# Redesigning an antibody Fv against NspV

The target was the type II restriction enzyme NspV.

Target sequence: TILTIEALRTEAAIFSAAESIHPEPLLYGVTDGKAVGTYIEQKFRLYLKEHYEFVQGNSASGIDFPGLLVDVKVTSIRQPQSSCPFKSARQKIFGLGYSLLIFVYDKIDNSTNRTATLNILHTIYVSAERTADFQMTRGIRNILANEGNKDDLIAFMSDRNLPVDEIEAGNVADEILRNPPMQGFLTISNALQWRLQYGRVIERAGQEDGILTVYRNNP

Starting antibody Fv, numbered sequentially along each chain: VH: QVQLVESGGGVVQPGRSLRLSCTASGFTFSDYAMHWVRQAPAKGLEWVAVIWYDGDNKYYADSVKGRFTFSRDNSQDTLYLQLNSLRPEDTAVYYCARHPLYSGSKYGAFDIWGQGTMVTVSS VL: AIRMTQSPSSFSASTGDRVTITCRASQDISSYVAWYQQKSGKAPKFLIYAASTLQSGVPSRFSGSGSGTDFTLTINSLQSEDFATYYCQQYYSTPYTFGQGTRVEIT

Folding the sequences together gives this model.
């Protein structure tokens, strides 16, 4: 069966429920969030391979499901963030260029039994157009709503330390005027790579178009 | 045809070393965590070690910790177990075993086993 | 470590017999039990996981049951190829541990 986004979301919910209750003794004592993330991402991909056909991601493609333009992120509820490669400053305004499927876990180690549980508290699908930065897009949309011009947009991008030179800033401002961005819901901070913070999408899942609750552990 | 083939066993004196290998075929080796399990003559099975699919995370049974080193080469589809400071109680058939592909309730069992390689430690 | 105790250690049976092997864990391990068949001179063969779910390709005469601490493997109508040693294994926590084995012999 060929994997679709609808099937991906359905299977992610089933996977989340199953993963939340069974032991993960190989994760006992693992404190590196990248290691936990990679472990779960691979486990989910292998889970899908039993019944679905899809193009698999690799380090060169940079995302997990390149045929669907979806990347999987696995993060702790205690600090719900991850990184991704910097591609363009435009990503803070127009989005990452792909959708996100986010698993948010709470890892509980049991030292008596030497096992762990990855309790998946939230699984969230964020459509590509909602992956832009919240504050950047809110500010730009306010400028446009108040009939701001190219110079207003350039000044705002400079004030917010968008990493662009003068030529690029002008090009981005022209693009904003032709194609106003949607409101983004990530927090994206500048670093050697983008740091994506997911607090807002966890809060708003199911309340915004394009930010879908795929699974929630309902105690 | 899914297959695991161990090699490198032999007869050695206590305190000596051996290096065991396990070559995989018929599946995407880099997708799987792999294990070593041993069986002393006329005895039951004893788990020895696990290595994650990327080779970066490894765990050992207390009986071998500090003496055995597990590694993998995903470009050659091969596992290695370095057995140092061998003792008579390490005498066993050593099996490599595959962690199952499917997640959920079978993850942690061993779905494919090699034929085993014999290690004998005696004076 | 979690101890797995099998009983009996061996017994004799004839083809067609119903055979039951038990395995008891030293603590609650939910359903995280696998069963293996090992013939003389061969590697173990994976039969059952999650206490009761048959691995693909395993004949339906094999069944497993149990949860918590007490588990059983049943062979409903023993065949000539079923004479072997059977092991249970817990995969609830590390170190993974096996029962001592149950040898099923021909009468």
């Amino acid at each position: 069966t060929i994997l679709t986004i609808e099937a991906l979301r359905t299977e992610a919910a089933i996977f989340s429920a199953a993963e939340s209750i069974h032991p993960e003794p190989l994760l006992y004592g693992v404190t590196d969030g990248k290691a936990v993330g990679t472990y779960i991402e691979q486990k989910f991909r292998l889970y899908l391979k039993e019944h679905y056909e899809f193009v698999q991601g690799n380090s060169a493609s940079g995302i997990d499901f390149p045929g669907l333009l979806v990347d999987v992120k696995v993060t702790s509820i205690r600090q719900p963030q991850s990184s991704c490669p910097f591609k363009s400053a435009r990503q803070k305004i127009f989005g990452l260029g792909y959708s996100l499927l986010i698993f948010v876990y709470d890892k509980i180690d049991n030292s008596t039994n030497r096992t762990a549980t990855l309790n998946i508290l939230h699984t969230i699908y964020v459509s590509a157009e909602r992956t832009a930065d919240f504050q950047m897009t809110r500010g730009i949309r306010n400028i446009l709503a108040n009939e701001g011009n190219k110079d207003d947009l350039i000044a705002f991008m400079s004030d917010r330390n968008l990493p662009v030179d003068e030529i690029e800033a002008g090009n981005v401002a022209d693009e904003i005027l032709r194609n106003p961005p949607m409101q983004g819901f990530l927090t994206i901070s500048n670093a050697l790579q983008w740091r994506l913070q997911y607090g807002r999408v966890i809060e708003r899942a199911g309340q915004e178009d394009g930010i879908l609750t795929v699974y929630r552990n309902n105690p | 045809q899914v297959q695991l083939v161990e090699s490198g066993g032999g007869v050695v004196q206590p305190g000596r070393s051996l290096r065991l290998s396990c070559t995989a075929s018929g599946f995407t080796f880099s997708d799987y965590a792999m294990h070593w399990v041993r069986q002393a003559p006329a005895k039951g099975l004893e788990w020895v070690a696990v290595i994650w699919y990327d080779g970066d995370n490894k765990y050992y049974a207390d009986s071998v910790k500090g003496r055995f080193t597990f590694s993998r080469d995903n470009s050659q589809d091969t596992l290695y177990l370095q057995l140092n400071s061998l003792r008579p109680e390490d005498t066993a058939v050593y099996y490599c075993a595959r962690h199952p592909l499917y997640s959920g309730s079978k993850y942690g069992a061993f779905d494919i086993w090699g034929q085993g390689t014999m290690v004998t430690v005696s004076s | 470590a979690i101890r797995m105790t099998q009983s009996p250690s061996s017994f004799s049976a004839s083809t067609g017999d119903r055979v039951t092997i038990t395995c008891r864990a030293s603590q609650d391990i939910s359903s995280y039990v696998a069963w293996y068949q090992q013939k003389s001179g061969k590697a173990p063969k994976f039969l059952i996981y999650a206490a009761s779910t048959l691995q693909s390709g395993v004949p339906s005469r094999f069944s497993g049951s149990g949860s918590g601490t007490d588990f059983t493997l049943t062979i409903n109508s023993l065949q000539s190829e079923d004479f072997a040693t059977y092991y249970c294994q817990q995969y609830y926590s590390t170190p993974y541990t096996f029962g001592q084995g149950t040898r099923v012999e021909i009468t």

All structures and binding effects here were computed rather than measured, and would need experiments to confirm them.

## Step 1: heavy D31H and V50I

The first replacements were heavy D31H in CDR-H1 and heavy V50I in CDR-H2. The starting design could not be placed reliably on the target, so neither old residue had assignable contacts. Incorporating the pair was predicted to leave affinity just as poor.

The variant also lacked a dependable pose, leaving no contacts to interpret. The starting design remained the running best.

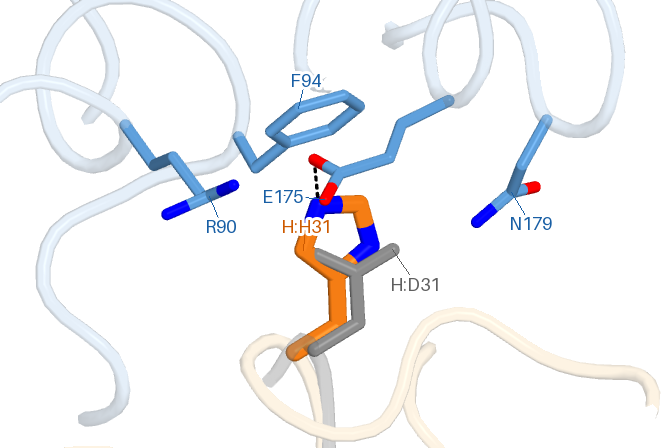
Heavy D31H, with the old binder overlaid on the new pose, showing the old side chain in gray, the new in orange, and target Arg90, Phe94, Glu175 and Asn179 in blue. The close-ups each come from a single predicted structure, whose polar contacts are dashed; only those that persist from model to model count as bonds in the text.

## Step 2: heavy D56S and L101Y

Heavy D56S in CDR-H2 accompanied heavy L101Y in CDR-H3, again with no known contacts for the old residues. If both were engineered in, the prediction ran, the target would find the binder a tighter partner.

A credible pose emerged, with heavy Tyr101 against target Leu46 and heavy Ser56 making no consistent contact. Removing a negative charge or adding a ring could have helped, but the two were not separated. Both were carried forward.

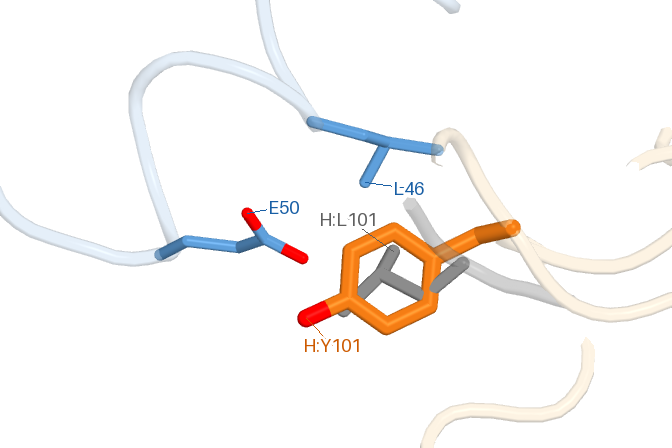
Heavy L101Y with target Leu46 and Glu50.

## Step 3: heavy W52F and Y101L

This step paired heavy W52F with heavy Y101L. Heavy Trp52 in CDR-H2 had hydrogen-bonded to the target's Leu26 backbone and rested against its Leu26, Leu27, Val30, Ala35 and Tyr39. Heavy Tyr101 had touched target Leu46. The computed outcome was a large loss of binding.

No reliable pose survived. Phenylalanine is smaller than tryptophan and lacks its hydrogen-bond donor, a plausible cause, although W52F was not tested alone. Neither replacement was kept.

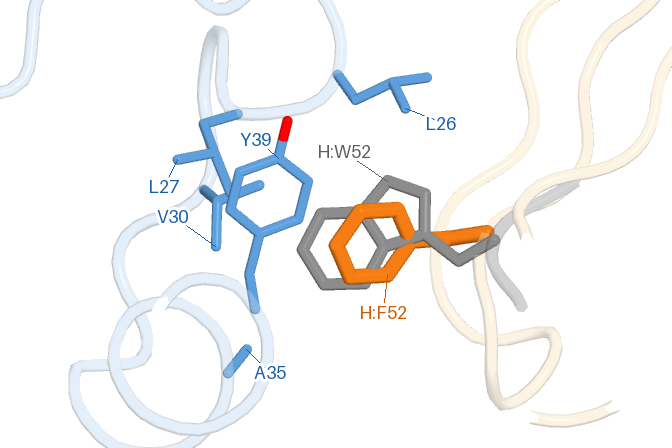
Heavy W52F with target Leu26, Leu27, Val30, Ala35 and Tyr39.

## Step 4: heavy Y101W

Heavy Y101W enlarged the ring that lay against target Leu46. With it, the modelled binder held the target about as firmly as before.

Heavy Trp101 leaned on target Tyr39 instead, while heavy Tyr53 lost its hydrogen bond to the backbone of target Thr38. The extra bulk apparently only traded contacts, and the running best stood.

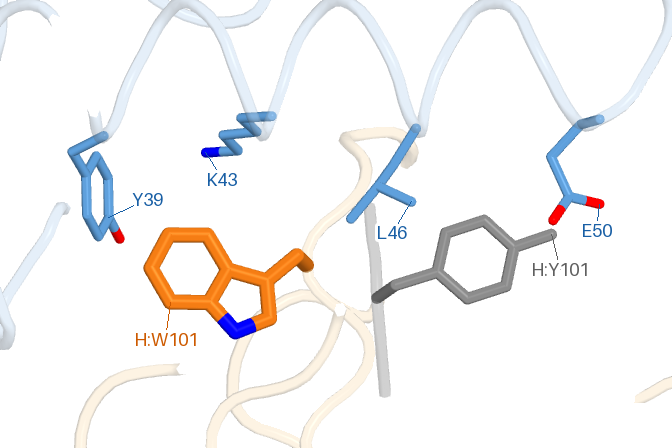
Heavy Y101W with target Tyr39, Lys43, Leu46 and Glu50.

## Step 5: heavy Y101L and Y102F

Heavy Y101L and Y102F altered neighbors in CDR-H3, where the first tyrosine had contacted target Leu46 and the second had grazed target Glu50. Set against the running best, the variant's predicted binding was slightly superior.

Heavy Leu101 kept the contact with target Leu46, heavy Phe102 settled against target Leu46 and Glu50, and heavy Tyr107 gained a hydrogen bond to target Glu24. Covering this helical leucine seemed to need nonpolar surface, but no ring at heavy position 101. Both replacements were retained.

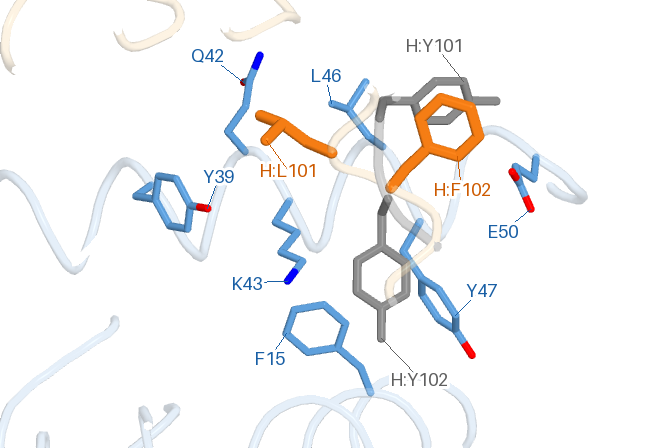
Heavy Y102F and Y101L with target Tyr39, Gln42, Lys43, Leu46 and Glu50 among the residues drawn.

## Step 6: heavy N57Y and Y107L

Next came heavy N57Y in CDR-H2 and heavy Y107L in CDR-H3. Heavy Asn57 had brushed target Val30. Heavy Tyr107 had lain against target His22, Glu24, Pro25, Leu26 and Tyr39, hydrogen-bonding to that glutamate and tyrosine. Incorporating both was predicted to reduce affinity sharply.

The binder no longer had a well-defined position. Leucine could not supply the lost ring and hydroxyl, but crowding at heavy position 57 was also possible. Both replacements were dropped.

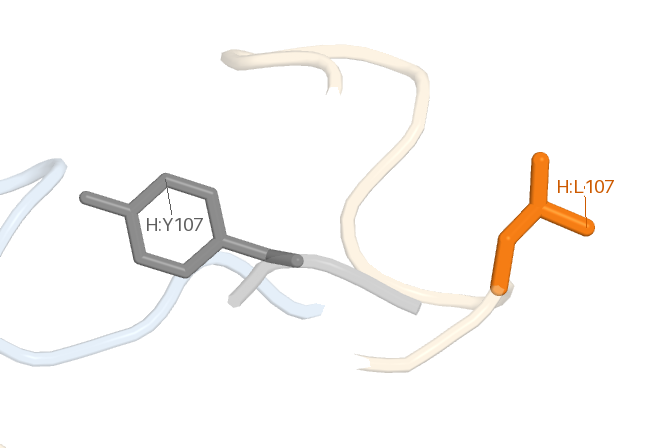
Heavy Y107L, with the old binder overlaid on the new pose and no target residue near enough to draw.

## Step 7: heavy F102Y and light A50W

Heavy F102Y added a hydroxyl to the ring touching target Leu46 and Glu50, while light A50W enlarged a CDR-L2 residue with no lasting contact. If these were engineered in, the target was expected to find the binder a far looser partner.

Without a trustworthy pose, contacts could not explain this. Heavy Tyr102 had been tolerated earlier, so suspicion fell on the bulky light Trp50. The running best was unchanged.

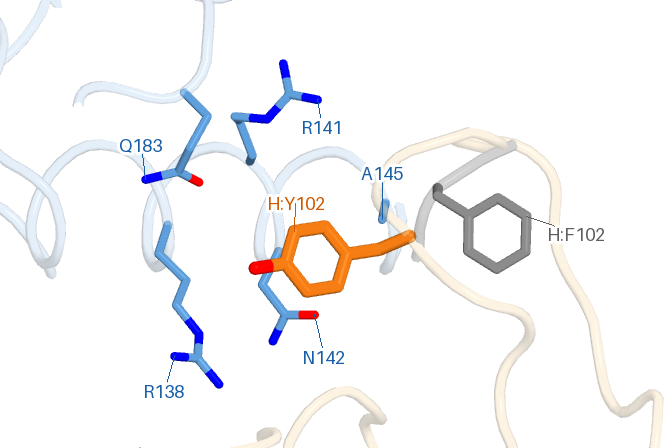
Heavy F102Y, with the old binder overlaid on the new pose, beside target Arg138, Arg141, Asn142, Ala145 and Gln183.

## Step 8: heavy F102Y and K106R

Heavy F102Y now accompanied heavy K106R, also in CDR-H3. Heavy Phe102 had touched target Leu46 and Glu50, whereas heavy Lys106 had no regular partner. The computed outcome was a slight gain in binding.

Heavy Tyr102 preserved the packing, and heavy Arg106 formed a salt bridge with target Glu50. Heavy Tyr107 lost its hydrogen bonds to target Glu24 and Tyr39, perhaps offsetting part of the benefit of pairing charges. This variant became the running best.

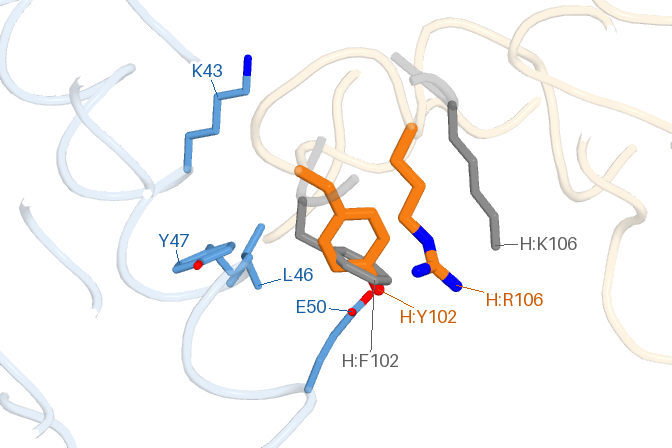
Heavy F102Y and K106R with target Lys43, Leu46, Tyr47 and Glu50.

## Step 9: heavy R106Y

Heavy R106Y put a neutral aromatic residue in place of the arginine paired with target Glu50. With it, the modelled binder held the target much less firmly.

No convincing pose remained. Losing the salt bridge was probably not the whole reason, since lysine had served here without one. The ring itself may have disturbed the loop, and heavy Arg106 stayed.

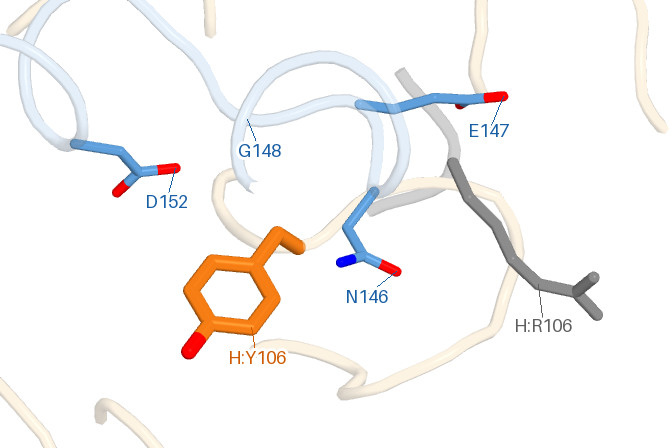
Heavy R106Y, with the old binder overlaid on the new pose, beside target Asn146, Glu147, Gly148 and Asp152.

## Step 10: heavy N57V, G104L and R106Y, and light S93W

This step combined heavy N57V, G104L and R106Y with light S93W. Heavy Asn57 had skimmed target Val30, heavy Gly104 had just reached target Ala18 and His22, and heavy Arg106 had paired with target Glu50. Light Ser93 in CDR-L3 had hydrogen-bonded to the backbone of target Asn113. Set against the running best, the variant's predicted binding was far inferior.

It could not be placed with confidence and was discarded. Heavy R106Y alone had produced such a loss, so the other replacements could not be judged.

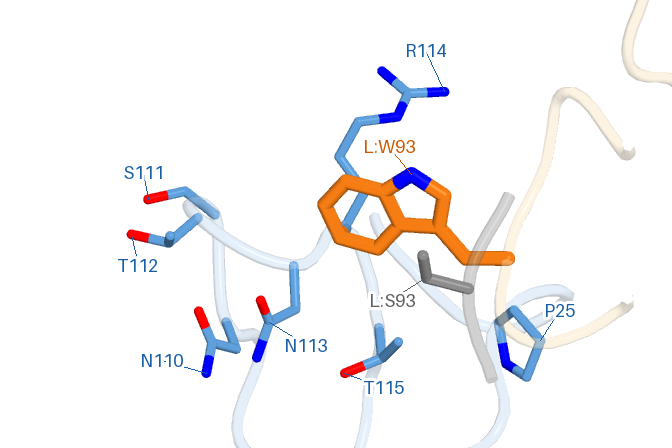
Light S93W with target Pro25 and the target stretch from Asn110 to Thr115.

## Step 11: heavy Y102W and R106K

Heavy Y102W enlarged the ring against target Leu46 and Glu50, and heavy R106K replaced the arginine bridged to that glutamate. Incorporating both was predicted to leave affinity essentially unaltered.

Heavy Trp102 spread over target Phe15, Ala18, Lys43, Tyr47 and Glu50, and heavy Tyr107 reached target Lys43, but heavy Lys106 found no stable partner. Broader packing may have balanced the missing salt bridge. Neither replacement was adopted.

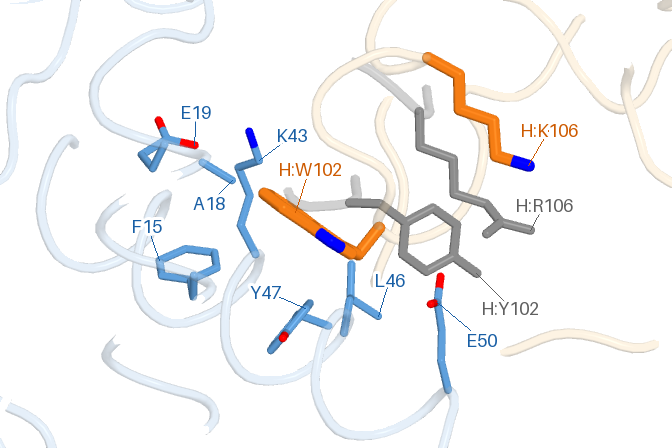
Heavy Y102W and R106K with target Phe15, Ala18, Glu19, Lys43, Leu46, Tyr47 and Glu50.

## Step 12: heavy A33W and R106K

Heavy A33W in CDR-H1 was tried with heavy R106K. The alanine had scarcely reached target Leu26, and the arginine had paired with target Glu50. If both were engineered in, the target was expected to find the binder a largely unchanged partner.

Heavy Trp33 covered target Leu26, Tyr39 and Gln42. Heavy Leu101 gained contact with target Leu46, and heavy Tyr107 with target Tyr39. However, the salt bridge vanished, heavy Trp52 lost its hydrogen bond and packing with target Leu26, and heavy Tyr53 lost its bond to target Thr38. The large ring may have filled space at its neighbors' expense. The running best stood.

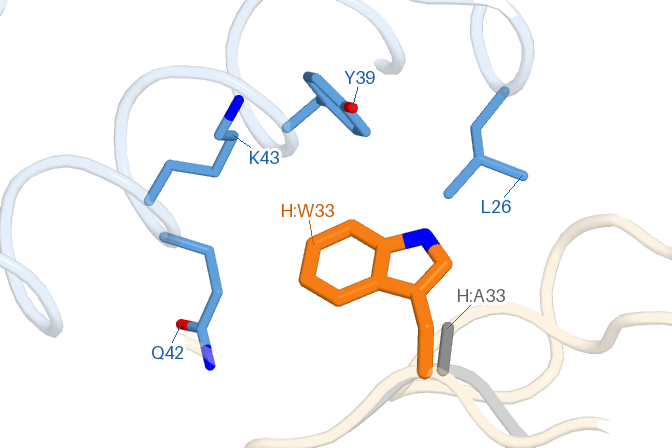
Heavy A33W with target Leu26, Tyr39, Gln42 and Lys43.

## Step 13: heavy A33F, N57I and R106K, and light S30R and Y96F

Heavy A33F, N57I and R106K came with light S30R in CDR-L1 and light Y96F in CDR-L3. Heavy Ala33 and Asn57 had grazed target Leu26 and Val30 respectively, and heavy Arg106 had bridged to target Glu50. Light Ser30 had no persistent contact, while light Tyr96 had rested on target Pro25. The computed outcome was a gain in binding.

Heavy Phe33 met target Leu26 and Tyr39, heavy Ile57 met target Val30, and light Phe96 covered target Pro25 and Leu26. Light Arg30 hydrogen-bonded to the backbone of target Ile21, and heavy Leu101 gained target Gln42, Lys43 and Leu46. Meanwhile the salt bridge disappeared, heavy Trp52 lost packing with target Leu26 and Val30, and light Tyr32 with target His22.

Better nonpolar coverage of a hydrophobic patch plausibly outweighed those losses, though no single replacement could be credited. All were carried forward.

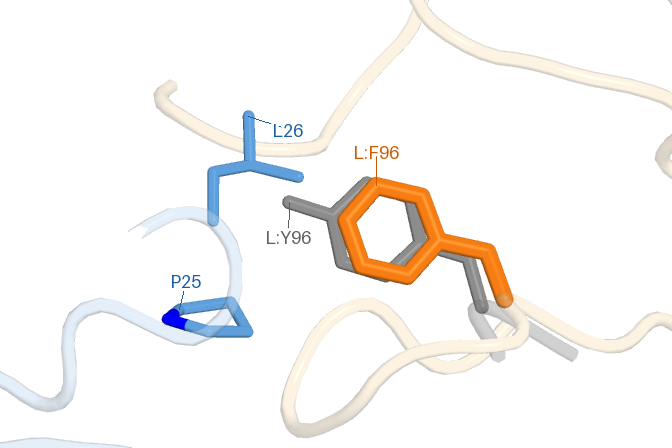
Light Y96F with target Pro25 and Leu26.

## Step 14: heavy Y102R, S105P and K106D

Heavy Y102R, S105P and K106D all lay in CDR-H3. The tyrosine had touched target Leu46 and Glu50, while the serine and lysine had no consistent partners. With these replacements, the modelled binder held the target more firmly.

Heavy Arg102 formed a salt bridge with target Glu50, heavy Pro105 sat against target His22, and heavy Ser103 gained a hydrogen bond to target Glu19. Heavy Asp106 made no lasting contact. Heavy His99 lost packing with target Leu26, as did light Thr94 with target Pro25, and the light Tyr92 backbone lost its hydrogen bond to target Thr115.

Charge pairing and a proline-stiffened loop may both have contributed. The whole set entered the running best.

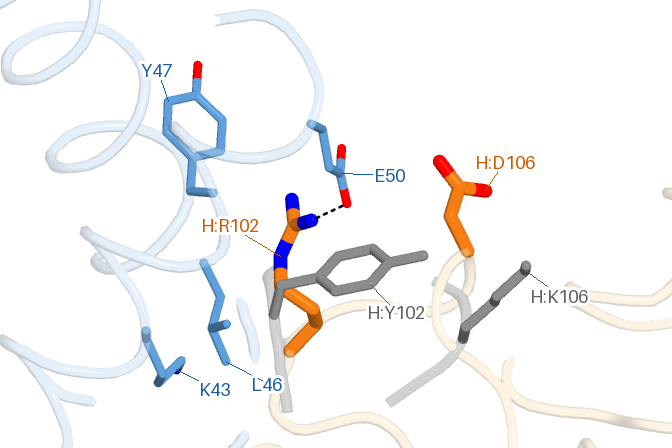
Heavy Y102R and K106D with target Lys43, Leu46, Tyr47 and Glu50.

## Step 15: heavy F33I

Heavy F33I exchanged the ring against target Leu26 and Tyr39 for a branched aliphatic side chain. Set against the running best, the variant's predicted binding was practically indistinguishable.

Heavy Ile33 kept only target Leu26. The light Tyr92 backbone regained its bond to target Thr115, while light Arg30 lost contact with target Pro23. These small shifts apparently cancelled, and heavy Phe33 stayed.

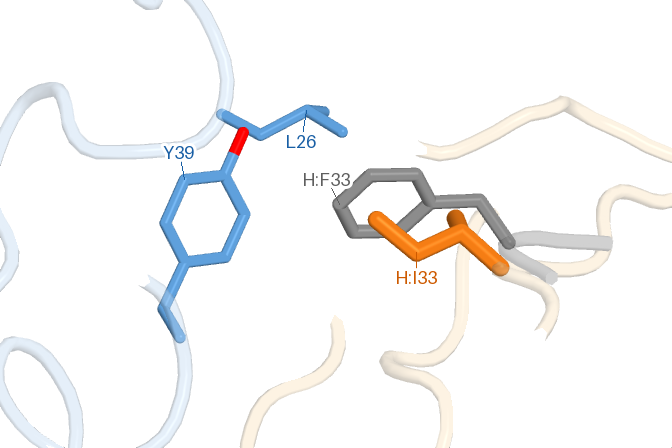
Heavy F33I with target Leu26 and Tyr39.

## The overall best and what the predictions favored

The step 14 design was the overall best, carrying heavy A33F, D56S, N57I, Y102R, S105P and K106D with light S30R and Y96F. Its predicted binding was far better than that of the starting design, although confidence in its interface was only moderate.

Final sequence: VH: QVQLVESGGGVVQPGRSLRLSCTASGFTFSDYFMHWVRQAPAKGLEWVAVIWYDGSIKYYADSVKGRFTFSRDNSQDTLYLQLNSLRPEDTAVYYCARHPLRSGPDYGAFDIWGQGTMVTVSS VL: AIRMTQSPSSFSASTGDRVTITCRASQDIRSYVAWYQQKSGKAPKFLIYAASTLQSGVPSRFSGSGSGTDFTLTINSLQSEDFATYYCQQYYSTPFTFGQGTRVEIT

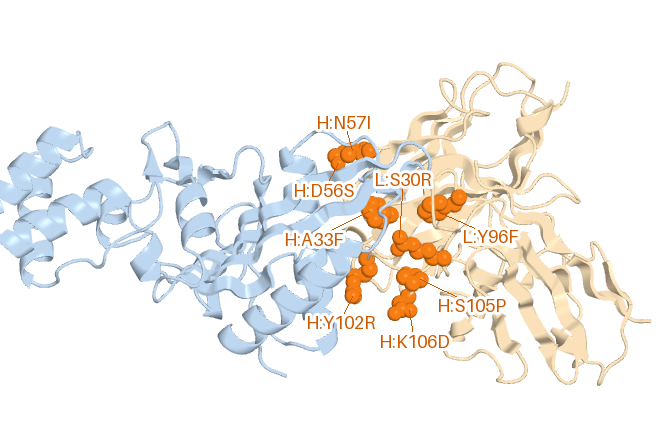
The whole final complex, with the target pale blue, the binder pale orange, and side chains that differ from the start as orange spheres.

The predictions favored nonpolar and aromatic coverage of target Pro25, Leu26, Leu27, Val30 and Tyr39. Heavy Phe33, Val50, Trp52, Tyr53, Ile57 and Tyr59 and light Phe96 supplied it, with the tryptophan and tyrosines also hydrogen-bonding to the target backbone. Isoleucine served about as well as phenylalanine at heavy position 33.

Along the target helix bearing Leu46, they favored a hydrophobic side chain at heavy position 101, with complementary charges nearby. Heavy Asp31 paired with target Arg45 and Lys49, and heavy Arg102 with target Glu50. Small, polar heavy Ser103 bonded to target Glu19, Glu24 and Lys43, while heavy Pro105 met target His22.

In the light chain, Arg30, Tyr32 and Tyr92 gathered around target Pro23, while light Gln27, Ser93 and the Thr94 backbone offered hydrogen bonds to target Asn113 or Arg114.

The clearest thing to avoid was tyrosine at heavy position 106. The predictions also disfavored variants containing heavy W52F, heavy N57Y with Y107L, or light A50W, although none of these replacements was tested alone. Tryptophan at heavy position 33, 101 or 102 made new contacts but brought no net predicted gain in the variants tried.